# Antibody substitutions against a plasmid stabilization protein

The starting design is an antibody Fv lying across the helices and first strand of its target, a plasmid stabilization protein from unclassified Betaproteobacteria.

Target: MQIVYRRAAEGEFYEAAVRYEDRSLGLGRRFIAEVDASLQRALEHPAIYAELYRGIRGVSVRGFPYTVYFRAERDRLVVMAVFHDKRDPKVWQGRA

Starting design: VH: QVQLKESGPGLVAPSQSLSITCTVSGFSLTSYGVNWVRQPPGKGLEWLGMIGSGGSTNYNSALKSRLSISKDNSKSQVFLKMNSLHTDDTARYYCARNPLHAPLYWGQGTTLTVSS VL: DIQMTQSPASLSASVGETVTITCRASGNIGFRLAWYQQKQGKSPQLLVYYIIFLADGVPSRFSGSGSGTQYSLKINSLQPEDFGSYYCQHNSYDGVTFGGGTKLEIK

Structure prediction before any mutation:
């Protein structure tokens, strides 16, 4: 199973990483590492993550107030959104 | 510790086939894809192809007719096969783990010489 | 297919100088651009990923920049250990494309 970002999700991820790095040298790098680690865990056992909306599941990013929203497909895990926890869930739900 | 190690025949005659094995440790082939890259002496890096964690393959279009990549998840091994070798296939052959973002974790590479 | 054109192909510089290596993509590649260093006889090693992020242990004299189709690696105050070959790399879900390389030599 391969991890694939939708364009909007990869943009959200990159922008968040850049913002963290601007705030503190090395923090964006740590955010990137924690997102990757979260997605690798989800890739191995996607079904243990509760379905939140229309087949979309979420995994929290350890040490950051972000959740990665994904859909498990036959041969890939599709990242639908990379959202701050306080952000309106309707935005990523509209991508279902 | 993520590690990749290539092993191959070292020397092969023209027109024959190459088979190189990449043995991995520190990660599962069901979680990460693997790339094959070669480098002829004194030249740049050339991507050969990849096998995804789910087993799908993609190849460099210039070499596609001669390449085959497969794997055995239970043995932690990825296999590169190349047919109809030429002397200009002489190169160092690497396998590299394909993480989502980076880095590519590289093996040390193995040298193939194609010579009569 | 995206092609990566890297320049210059070779470069001579002295210790203490600042150099810039460029990579141009044939189309927009988004954010998945990396830079690798390769010393003679060794495997490539990651320097920069996602355009600007330094890999662990990479000195701050290295920096990446760019957007769209134009990307650069800058090395400030060259050290003896910086001489070698440099490659840009674009990673797509269907494969990997490398630039042609830049050989950085002592003047």
């Amino acid at each position: 199973m391969q991890i694939v970002y939708r364009r909007a999700a990869e943009g959200e991820f990159y922008e968040a990483a850049v913002r963290y790095e601007d705030r503190s040298l090395g923090l964006g790098r740590r955010f990137i590492a924690e997102v990757d680690a979260s997605l690798q865990r989800a890739l191995e056992h996607p079904a243990i993550y509760a379905e939140l909306y229309r087949g979309i599941r979420g995994v929290s990013v350890r040490g950051f107030p972000y959740t990665v929203y994904f859909r498990a497909e036959r041969d890939r895990l599709v990242v639908m959104a990379v959202f701050h926890d306080k952000r309106d869930p309707k935005v990523w739900q509209g991508r279902a | 510790q993520v590690q990749l190690k290539e092993s191959g025949p070292g020397l092969v005659a023209p027109s024959q086939s190459l088979s190189i094995t990449c043995t991995v440790s520190g990660f599962s082939l069901t979680s990460y894809g693997v790339n094959w890259v070669r480098q002829p002496p004194g030249k740049g890096l050339e991507w050969l192809g990849m096998i995804g964690s789910g087993g799908s393959t993609n190849y460099n279009s210039a070499l596609k007719s001669r390449l085959s990549i497969s794997k055995d998840n239970s043995k932690s091994q990825v296999f590169l096969k190349m047919n109809s070798l030429h002397t200009d296939d002489t190169a160092r052959y690497y396998c590299a783990r394909n993480p989502l973002h980076a880095p590519l974790y590289w093996g040390q590479g193995t040298t193939l010489t194609v010579s009569s | 297919d995206i092609q990566m054109t890297q320049s210059p192909a070779s470069l001579s510089a002295s210790v203490g100088e600042t150099v810039t290596i460029t990579c141009r993509a044939s189309g927009n590649i988004g954010f998945r651009l990396a830079w690798y260093q390769q010393k003679q006889g060794k495997s490539p090693q990651l320097l920069v990923y996602y355009i600007i992020f330094l890999a662990d242990g990479v000195p701050s004299r290295f920096s990446g920049s760019g957007s769209g189709t134009q990307y650069s690696l800058k090395i400030n105050s060259l050290q003896p250990e910086d001489f070698g070959s440099y490659y840009c790399q674009h990673n797509s879900y269907d494969g990997v494309t490398f630039g042609g390389g830049t050989k950085l030599e002592i003047k």

Binder residues carry H: (heavy chain) or L: (light chain), target residues have no prefix, and numbering is sequential along each chain. All structures and binding effects are computed, and none has been tested experimentally.

The light chain covers the helical face around Tyr14 and Ile32, with salt bridges from L:Arg32 to Glu10 and from L:Asp56 to Arg29. The heavy chain reaches Asp36, Gln40 and Glu44, and both chains touch the strand. Each round modifies the parent sequence, the best design so far.

## Round 1: L:Phe53Thr + L:Leu54Ile

Q: In CDR-L2, L:Phe53 rests against Ala17, Val18, Glu21, Gly28, Arg29 and Ile32, while L:Leu54's backbone hydrogen-bonds to Arg29. Could substituting threonine and isoleucine cost some grip?

A: Yes, the predicted grip loosens greatly, and no reliable pose emerges. Threonine probably cannot fill the ring's space, though either substitution could be responsible.

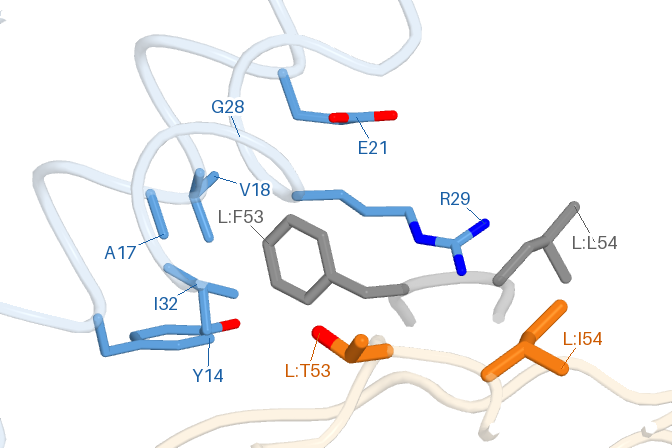
L:Phe53Thr + L:Leu54Ile near Ala17, Val18, Arg29 and Ile32, with old side chains gray, new ones orange and target residues blue. These views use one predicted model apiece and draw its polar contacts as dashes; some don't hold up in repeat predictions, and the text doesn't count them.

## Round 2: H:Thr30Leu + L:Tyr93Phe

Q: H:Thr30 has no lasting contact. L:Tyr93, in CDR-L3, touches Val4 and hydrogen-bonds to Gln2 and the Tyr5 backbone. Is this pair a help, a hindrance or neither?

A: A predicted hindrance. H:Leu30 grazes Leu43, and L:Phe93 keeps only Val4. The missing hydroxyl may matter, but its effect is not isolated.

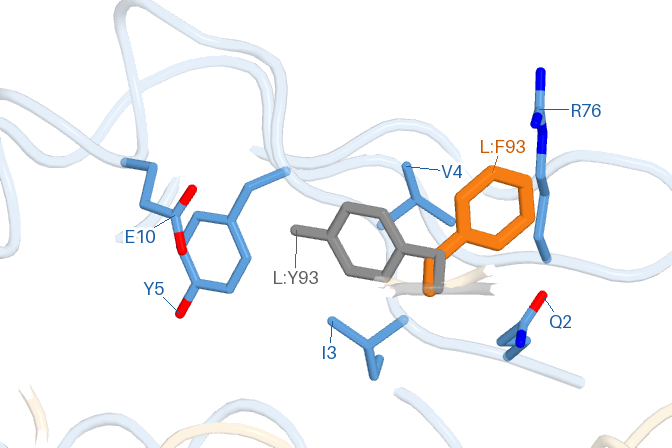
L:Tyr93Phe beside Gln2, Val4 and Tyr5.

## Round 3: H:Ser53Lys + L:Phe53Val

Q: H:Ser53, in CDR-H2, hydrogen-bonds to the Met1 backbone, and L:Phe53 spans two helices. Do lysine and valine improve on the parent sequence?

A: No, predicted binding declines sharply, without a dependable pose. Shrinking L:Phe53 is again a suspect, although the lysine could contribute.

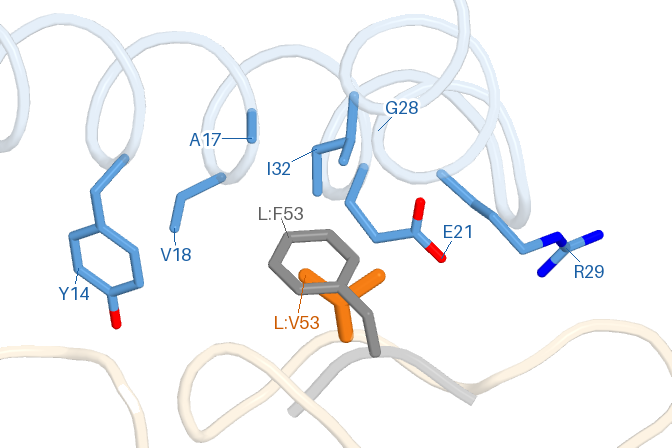
L:Phe53Val amid Ala17, Val18, Gly28 and Ile32.

## Round 4: L:Tyr93Leu

Q: L:Tyr93 both packs and hydrogen-bonds at the target's N-terminal end. How would leucine alone change engagement?

A: It weakens modelled engagement. Val4 packing survives, but both hydrogen bonds vanish, suggesting that hydrophobic contact is insufficient here.

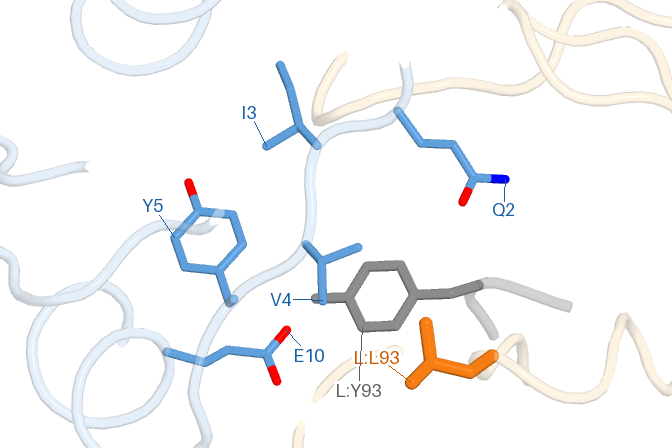
L:Tyr93Leu near Gln2, Val4 and Tyr5.

## Round 5: L:Phe53Tyr

Q: L:Phe53 lies against Ala17, Val18 and Gly28, among others. Could adding a hydroxyl cost some grip?

A: Yes, the predicted loss is large, and the pose becomes uncertain. The site may lack room or a partner for a buried hydroxyl.

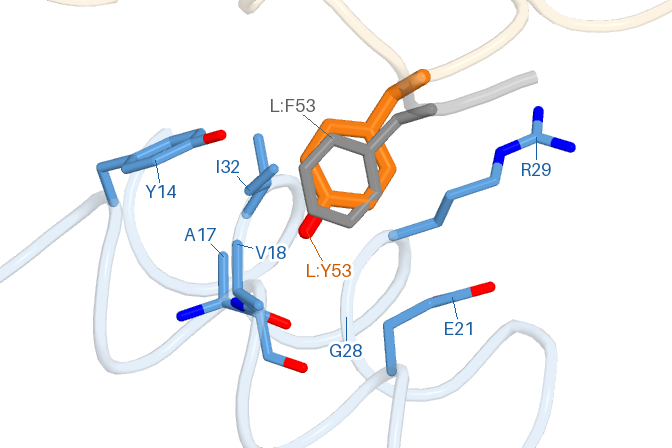
L:Phe53Tyr among Ala17, Val18, Glu21 and Gly28.

## Round 6: L:Tyr50His

Q: L:Tyr50, in CDR-L2, hydrogen-bonds to Glu10 and leans on Phe13 and Tyr14. What is your verdict on histidine?

A: A major hindrance, as computed. Histidine only brushes Phe13, Tyr14 and Ile32, and the Glu10 bond goes. Its smaller ring probably cannot do both jobs.

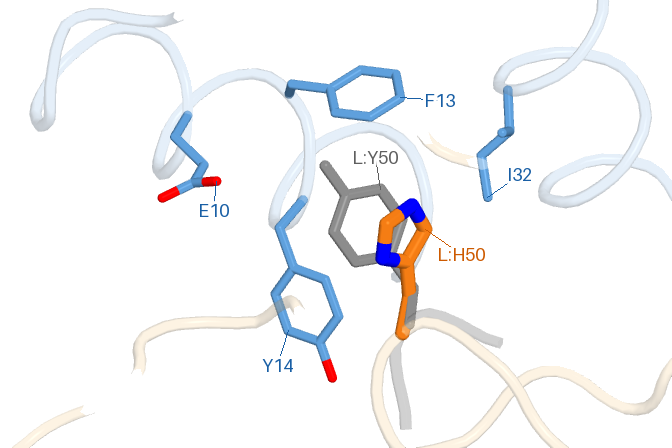
L:Tyr50His with Glu10, Phe13, Tyr14 and Ile32.

## Round 7: H:Ser31Arg + L:Phe31Leu

Q: H:Ser31, in CDR-H1, hydrogen-bonds to Glu44. L:Phe31, in CDR-L1, covers Glu10, Gly11 and Tyr14. Do arginine and leucine improve binding?

A: Yes, predicted binding improves, and both enter the parent sequence. H:Arg31 lies along Gln40, Arg41 and Glu44 and forms a salt bridge with Glu44, which H:Thr30 now hydrogen-bonds to. L:Leu31 retains Glu10 and Tyr14. Charge pairing is a plausible cause, though the substitutions are not separated.

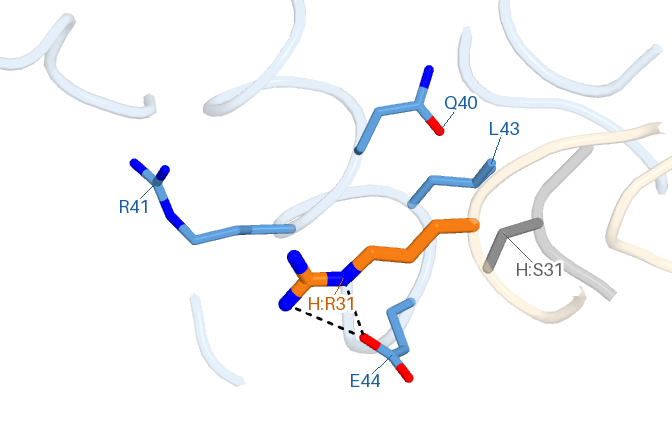
H:Ser31Arg alongside Gln40, Arg41 and Glu44.

## Round 8: H:Gly54Lys

Q: H:Gly54, in CDR-H2, makes no consistent contact. How would lysine change engagement?

A: It strengthens predicted engagement and is kept. Lysine packs against Leu43 and hydrogen-bonds to the Leu43 and Glu44 backbone, although H:Arg31 loses its Glu44 packing. Carbonyls exposed at a helix's end likely suit the positive amine.

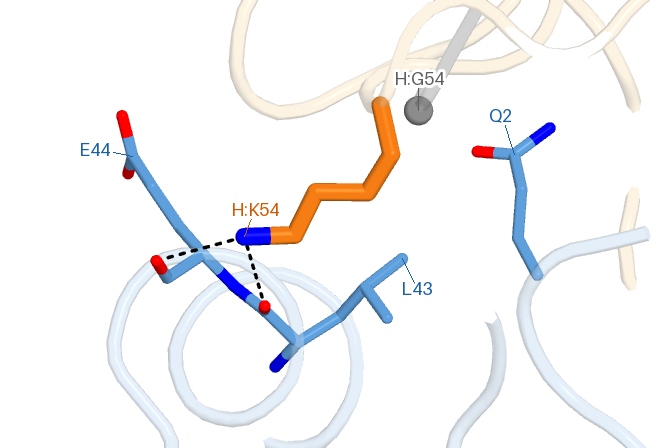
H:Gly54Lys near Leu43 and Glu44.

## Round 9: H:His101Arg + L:Tyr49Phe

Q: H:His101, in CDR-H3, hydrogen-bonds to Tyr5 and nestles against it, Phe13, Ile32, Val35 and Asp36. Framework residue L:Tyr49 touches Arg29 and Ile32. Could arginine and phenylalanine cost some grip?

A: Yes, the modelled grip loosens. H:Arg101 keeps Tyr5 and Phe13 and gains an Asp36 salt bridge, but leaves Ile32 and Val35. L:Phe49 keeps both partners. Lost packing may outweigh the new charge pair.

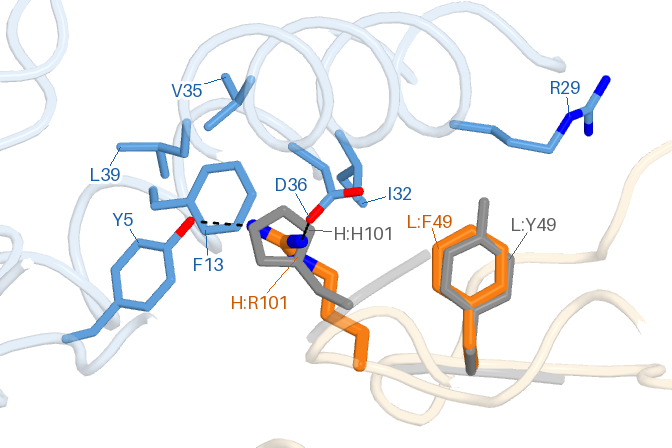
H:His101Arg + L:Tyr49Phe around Tyr5, Phe13, Arg29, Ile32 and Asp36.

## Round 10: L:Leu31Phe + L:Tyr49Phe

Q: L:Leu31 contacts Glu10 and Tyr14, and L:Tyr49 contacts Arg29 and Ile32. Does phenylalanine at both help or hinder?

A: Neither, really, in the prediction, so the parent sequence stands. Both keep their partners, and L:Phe31 adds Phe13. L:Tyr50 shifts, losing Glu10 and its Tyr14 packing while gaining Ile32 and a backbone hydrogen bond to Tyr14. These changes may cancel.

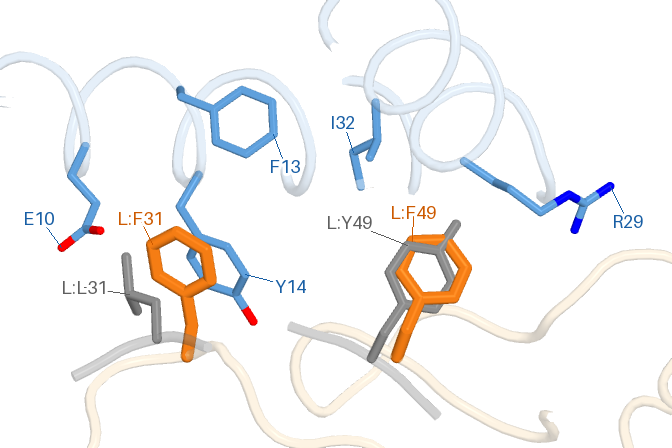
L:Leu31Phe + L:Tyr49Phe with Glu10, Tyr14, Arg29 and Ile32.

## Round 11: H:Leu100Tyr + L:Tyr49Phe

Q: H:Leu100, in CDR-H3, sits on Ile3 and Tyr5, and L:Tyr49 on Arg29 and Ile32. Does this pair improve on the parent sequence?

A: Yes, computed binding improves, and both carry forward. H:Tyr100 gives up Tyr5 but holds Ile3 and hydrogen-bonds to Gln40, while L:Phe49's contacts are unchanged. Linking strand to helix may explain the gain, though neither substitution is tested alone.

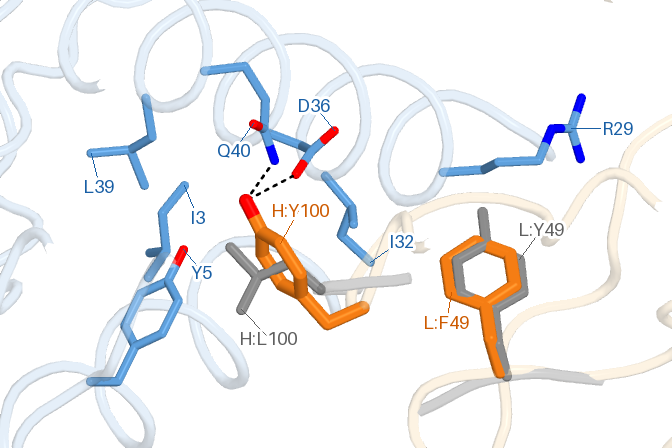
H:Leu100Tyr + L:Tyr49Phe near Ile3, Gln40, Arg29 and Ile32.

## Round 12: H:Tyr32Leu + L:Leu31Ala

Q: H:Tyr32, in CDR-H1, presses on Gln40, and L:Leu31 on Glu10 and Tyr14. How would leucine and alanine change engagement?

A: They greatly weaken predicted engagement. H:Leu32 scarcely reaches Gln40, L:Ala31 keeps only Tyr14, and H:Thr30 and H:Lys54 lose their Glu44 hydrogen bonds. Either smaller side chain could unsettle the fit.

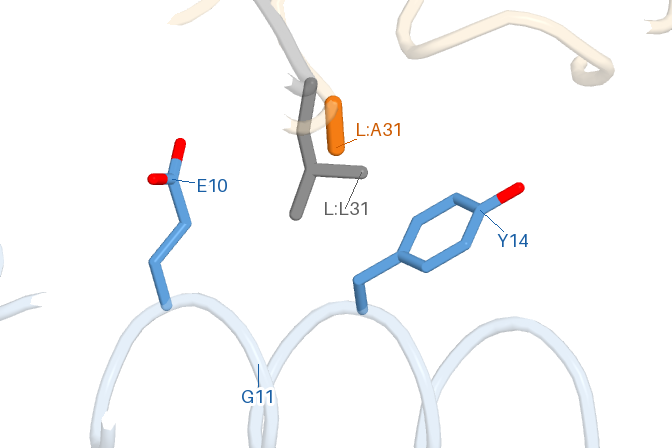
L:Leu31Ala beside Glu10, Gly11 and Tyr14.

## Round 13: L:Tyr93Met

Q: L:Tyr93 now touches Val4 and hydrogen-bonds to Glu10 and the Tyr5 backbone. Could methionine cost some grip?

A: Yes, the expected grip loosens. Methionine merely skims Met1, and L:Arg32 loses its Glu10 packing. Like phenylalanine and leucine, it lacks the hydroxyl that seems to anchor this position.

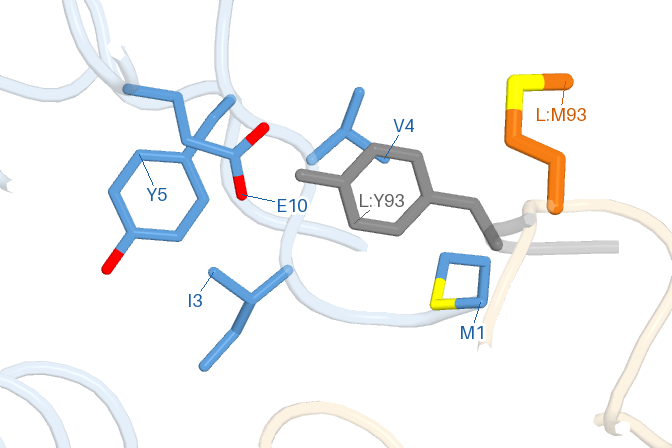
L:Tyr93Met near Met1, Val4, Tyr5 and Glu10.

## Round 14: L:Phe53Ile

Q: L:Phe53 currently meets Tyr14, Ala17, Val18, Glu21, Gly28 and Ile32. Is isoleucine a help or a hindrance?

A: A severe predicted hindrance. Isoleucine reaches only Arg29 and Ile32, leaving the Tyr14 helix. Together with tyrosine's result, this suggests a site needing a flat, wholly nonpolar ring.

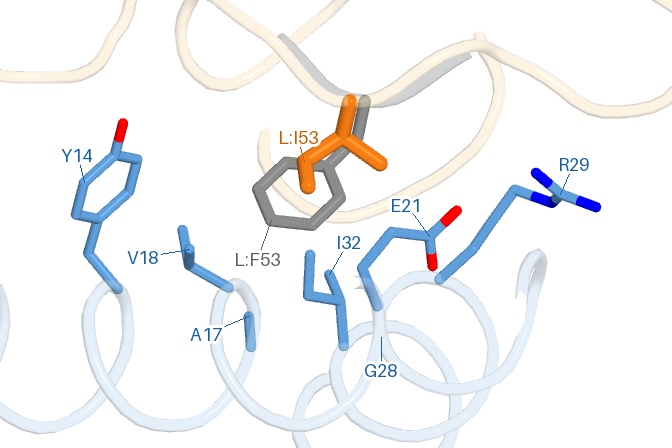
L:Phe53Ile amid Tyr14, Val18, Arg29 and Ile32.

## Round 15: L:Phe49Trp + L:Tyr93Leu

Q: L:Phe49 lies on Arg29 and Ile32, while L:Tyr93 links Val4, Tyr5 and Glu10. Do tryptophan and leucine improve binding?

A: No, modelled binding declines steeply. L:Trp49 keeps both partners, L:Leu93 keeps just Val4, and L:Arg32 and L:Tyr50 stop packing against Glu10. Leucine alone had a milder effect in an earlier parent sequence, so tryptophan's bulk may add strain.

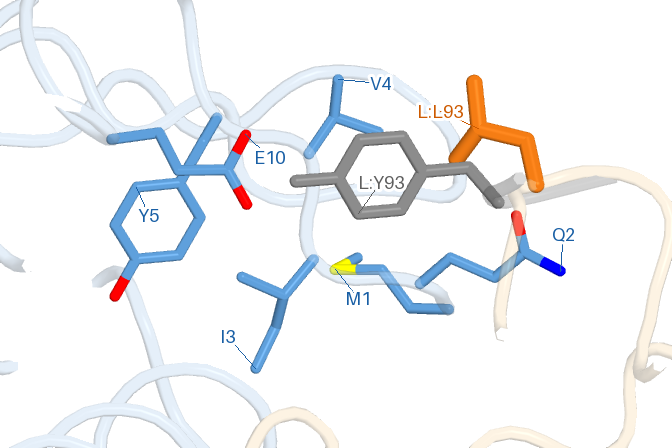
L:Tyr93Leu beside Val4, Tyr5 and Glu10.

## Round 16: H:Tyr32Arg + H:His101Phe

Q: H:Tyr32 contacts Gln40, and H:His101 fits against Tyr5, Ile32 and Asp36. How would arginine and phenylalanine change engagement?

A: They markedly weaken computed engagement. H:Arg32 retains Gln40 and forms a salt bridge with Asp36, but H:Phe101 hardly meets Tyr5. Histidine's compact, polar ring may fit best, though blame cannot be divided.

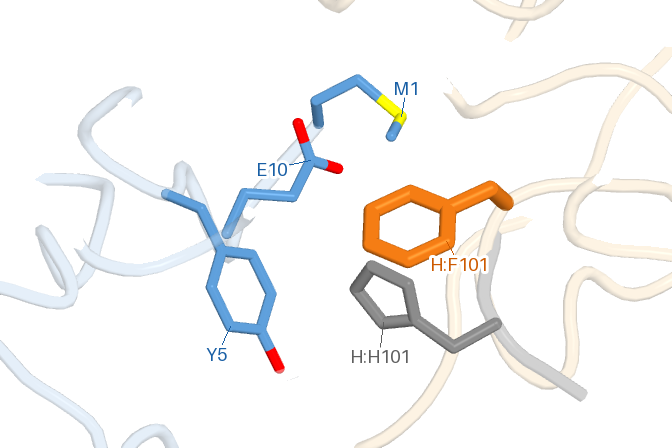
H:His101Phe with Met1, Tyr5 and Glu10, the old binder overlaid on the new pose.

## Round 17: L:Leu31Gly

Q: L:Leu31 rests on Glu10 and Tyr14. Could glycine cost some grip?

A: Yes, the predicted grip loosens greatly. Glycine only grazes Glu10, and L:Tyr50's packing and L:Tyr93's hydrogen bond there disappear. A sizeable side chain probably supports this whole cluster.

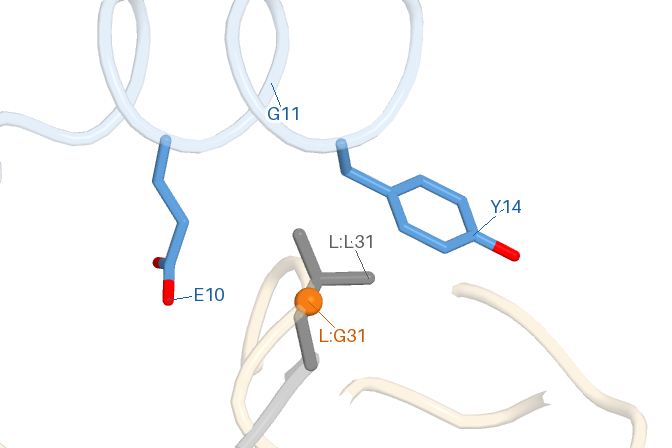
L:Leu31Gly near Glu10, Gly11 and Tyr14.

## The final design

The best design, from round 11, carries H:Ser31Arg + H:Gly54Lys + H:Leu100Tyr + L:Phe31Leu + L:Tyr49Phe. It is predicted to bind far better than the start, with a confidently modelled interface.

Final sequence: VH: QVQLKESGPGLVAPSQSLSITCTVSGFSLTRYGVNWVRQPPGKGLEWLGMIGSKGSTNYNSALKSRLSISKDNSKSQVFLKMNSLHTDDTARYYCARNPYHAPLYWGQGTTLTVSS VL: DIQMTQSPASLSASVGETVTITCRASGNIGLRLAWYQQKQGKSPQLLVFYIIFLADGVPSRFSGSGSGTQYSLKINSLQPEDFGSYYCQHNSYDGVTFGGGTKLEIK

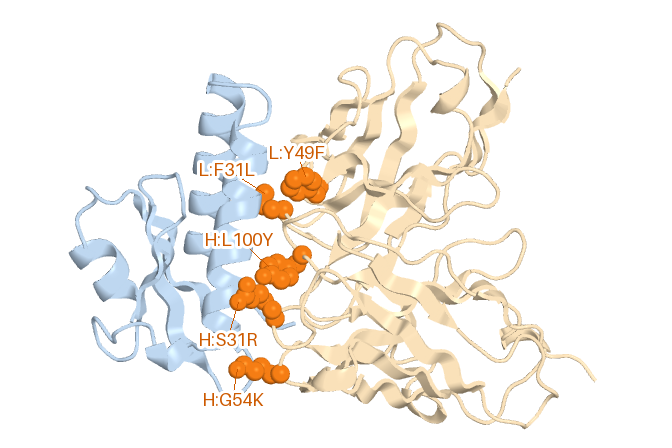
The final complex, target pale blue and binder pale orange, with side chains that differ from the start as orange spheres.

## What this target wants

On the light chain, the predictions favor L:Phe53 between the helices, L:Tyr50 against Glu10, Phe13 and Tyr14, and L:Tyr93 hydrogen-bonding to the strand. Light position 31 appears to need leucine or phenylalanine, and 49 accepts phenylalanine or tyrosine. The L:Arg32 and L:Asp56 salt bridges remain, though neither position is varied.

On the heavy chain, they favor positive side chains near Leu43 and Glu44: H:Lys54 and, less certainly, H:Arg31. Evidence from paired substitutions also supports H:Tyr32 and H:Tyr100 at Gln40, and H:His101 between Tyr5 and Ile32.

They argue against replacing L:Phe53, even with tyrosine, removing L:Tyr93's hydroxyl, shrinking L:Tyr50 or L:Leu31, and trading close packing for a salt bridge to Asp36.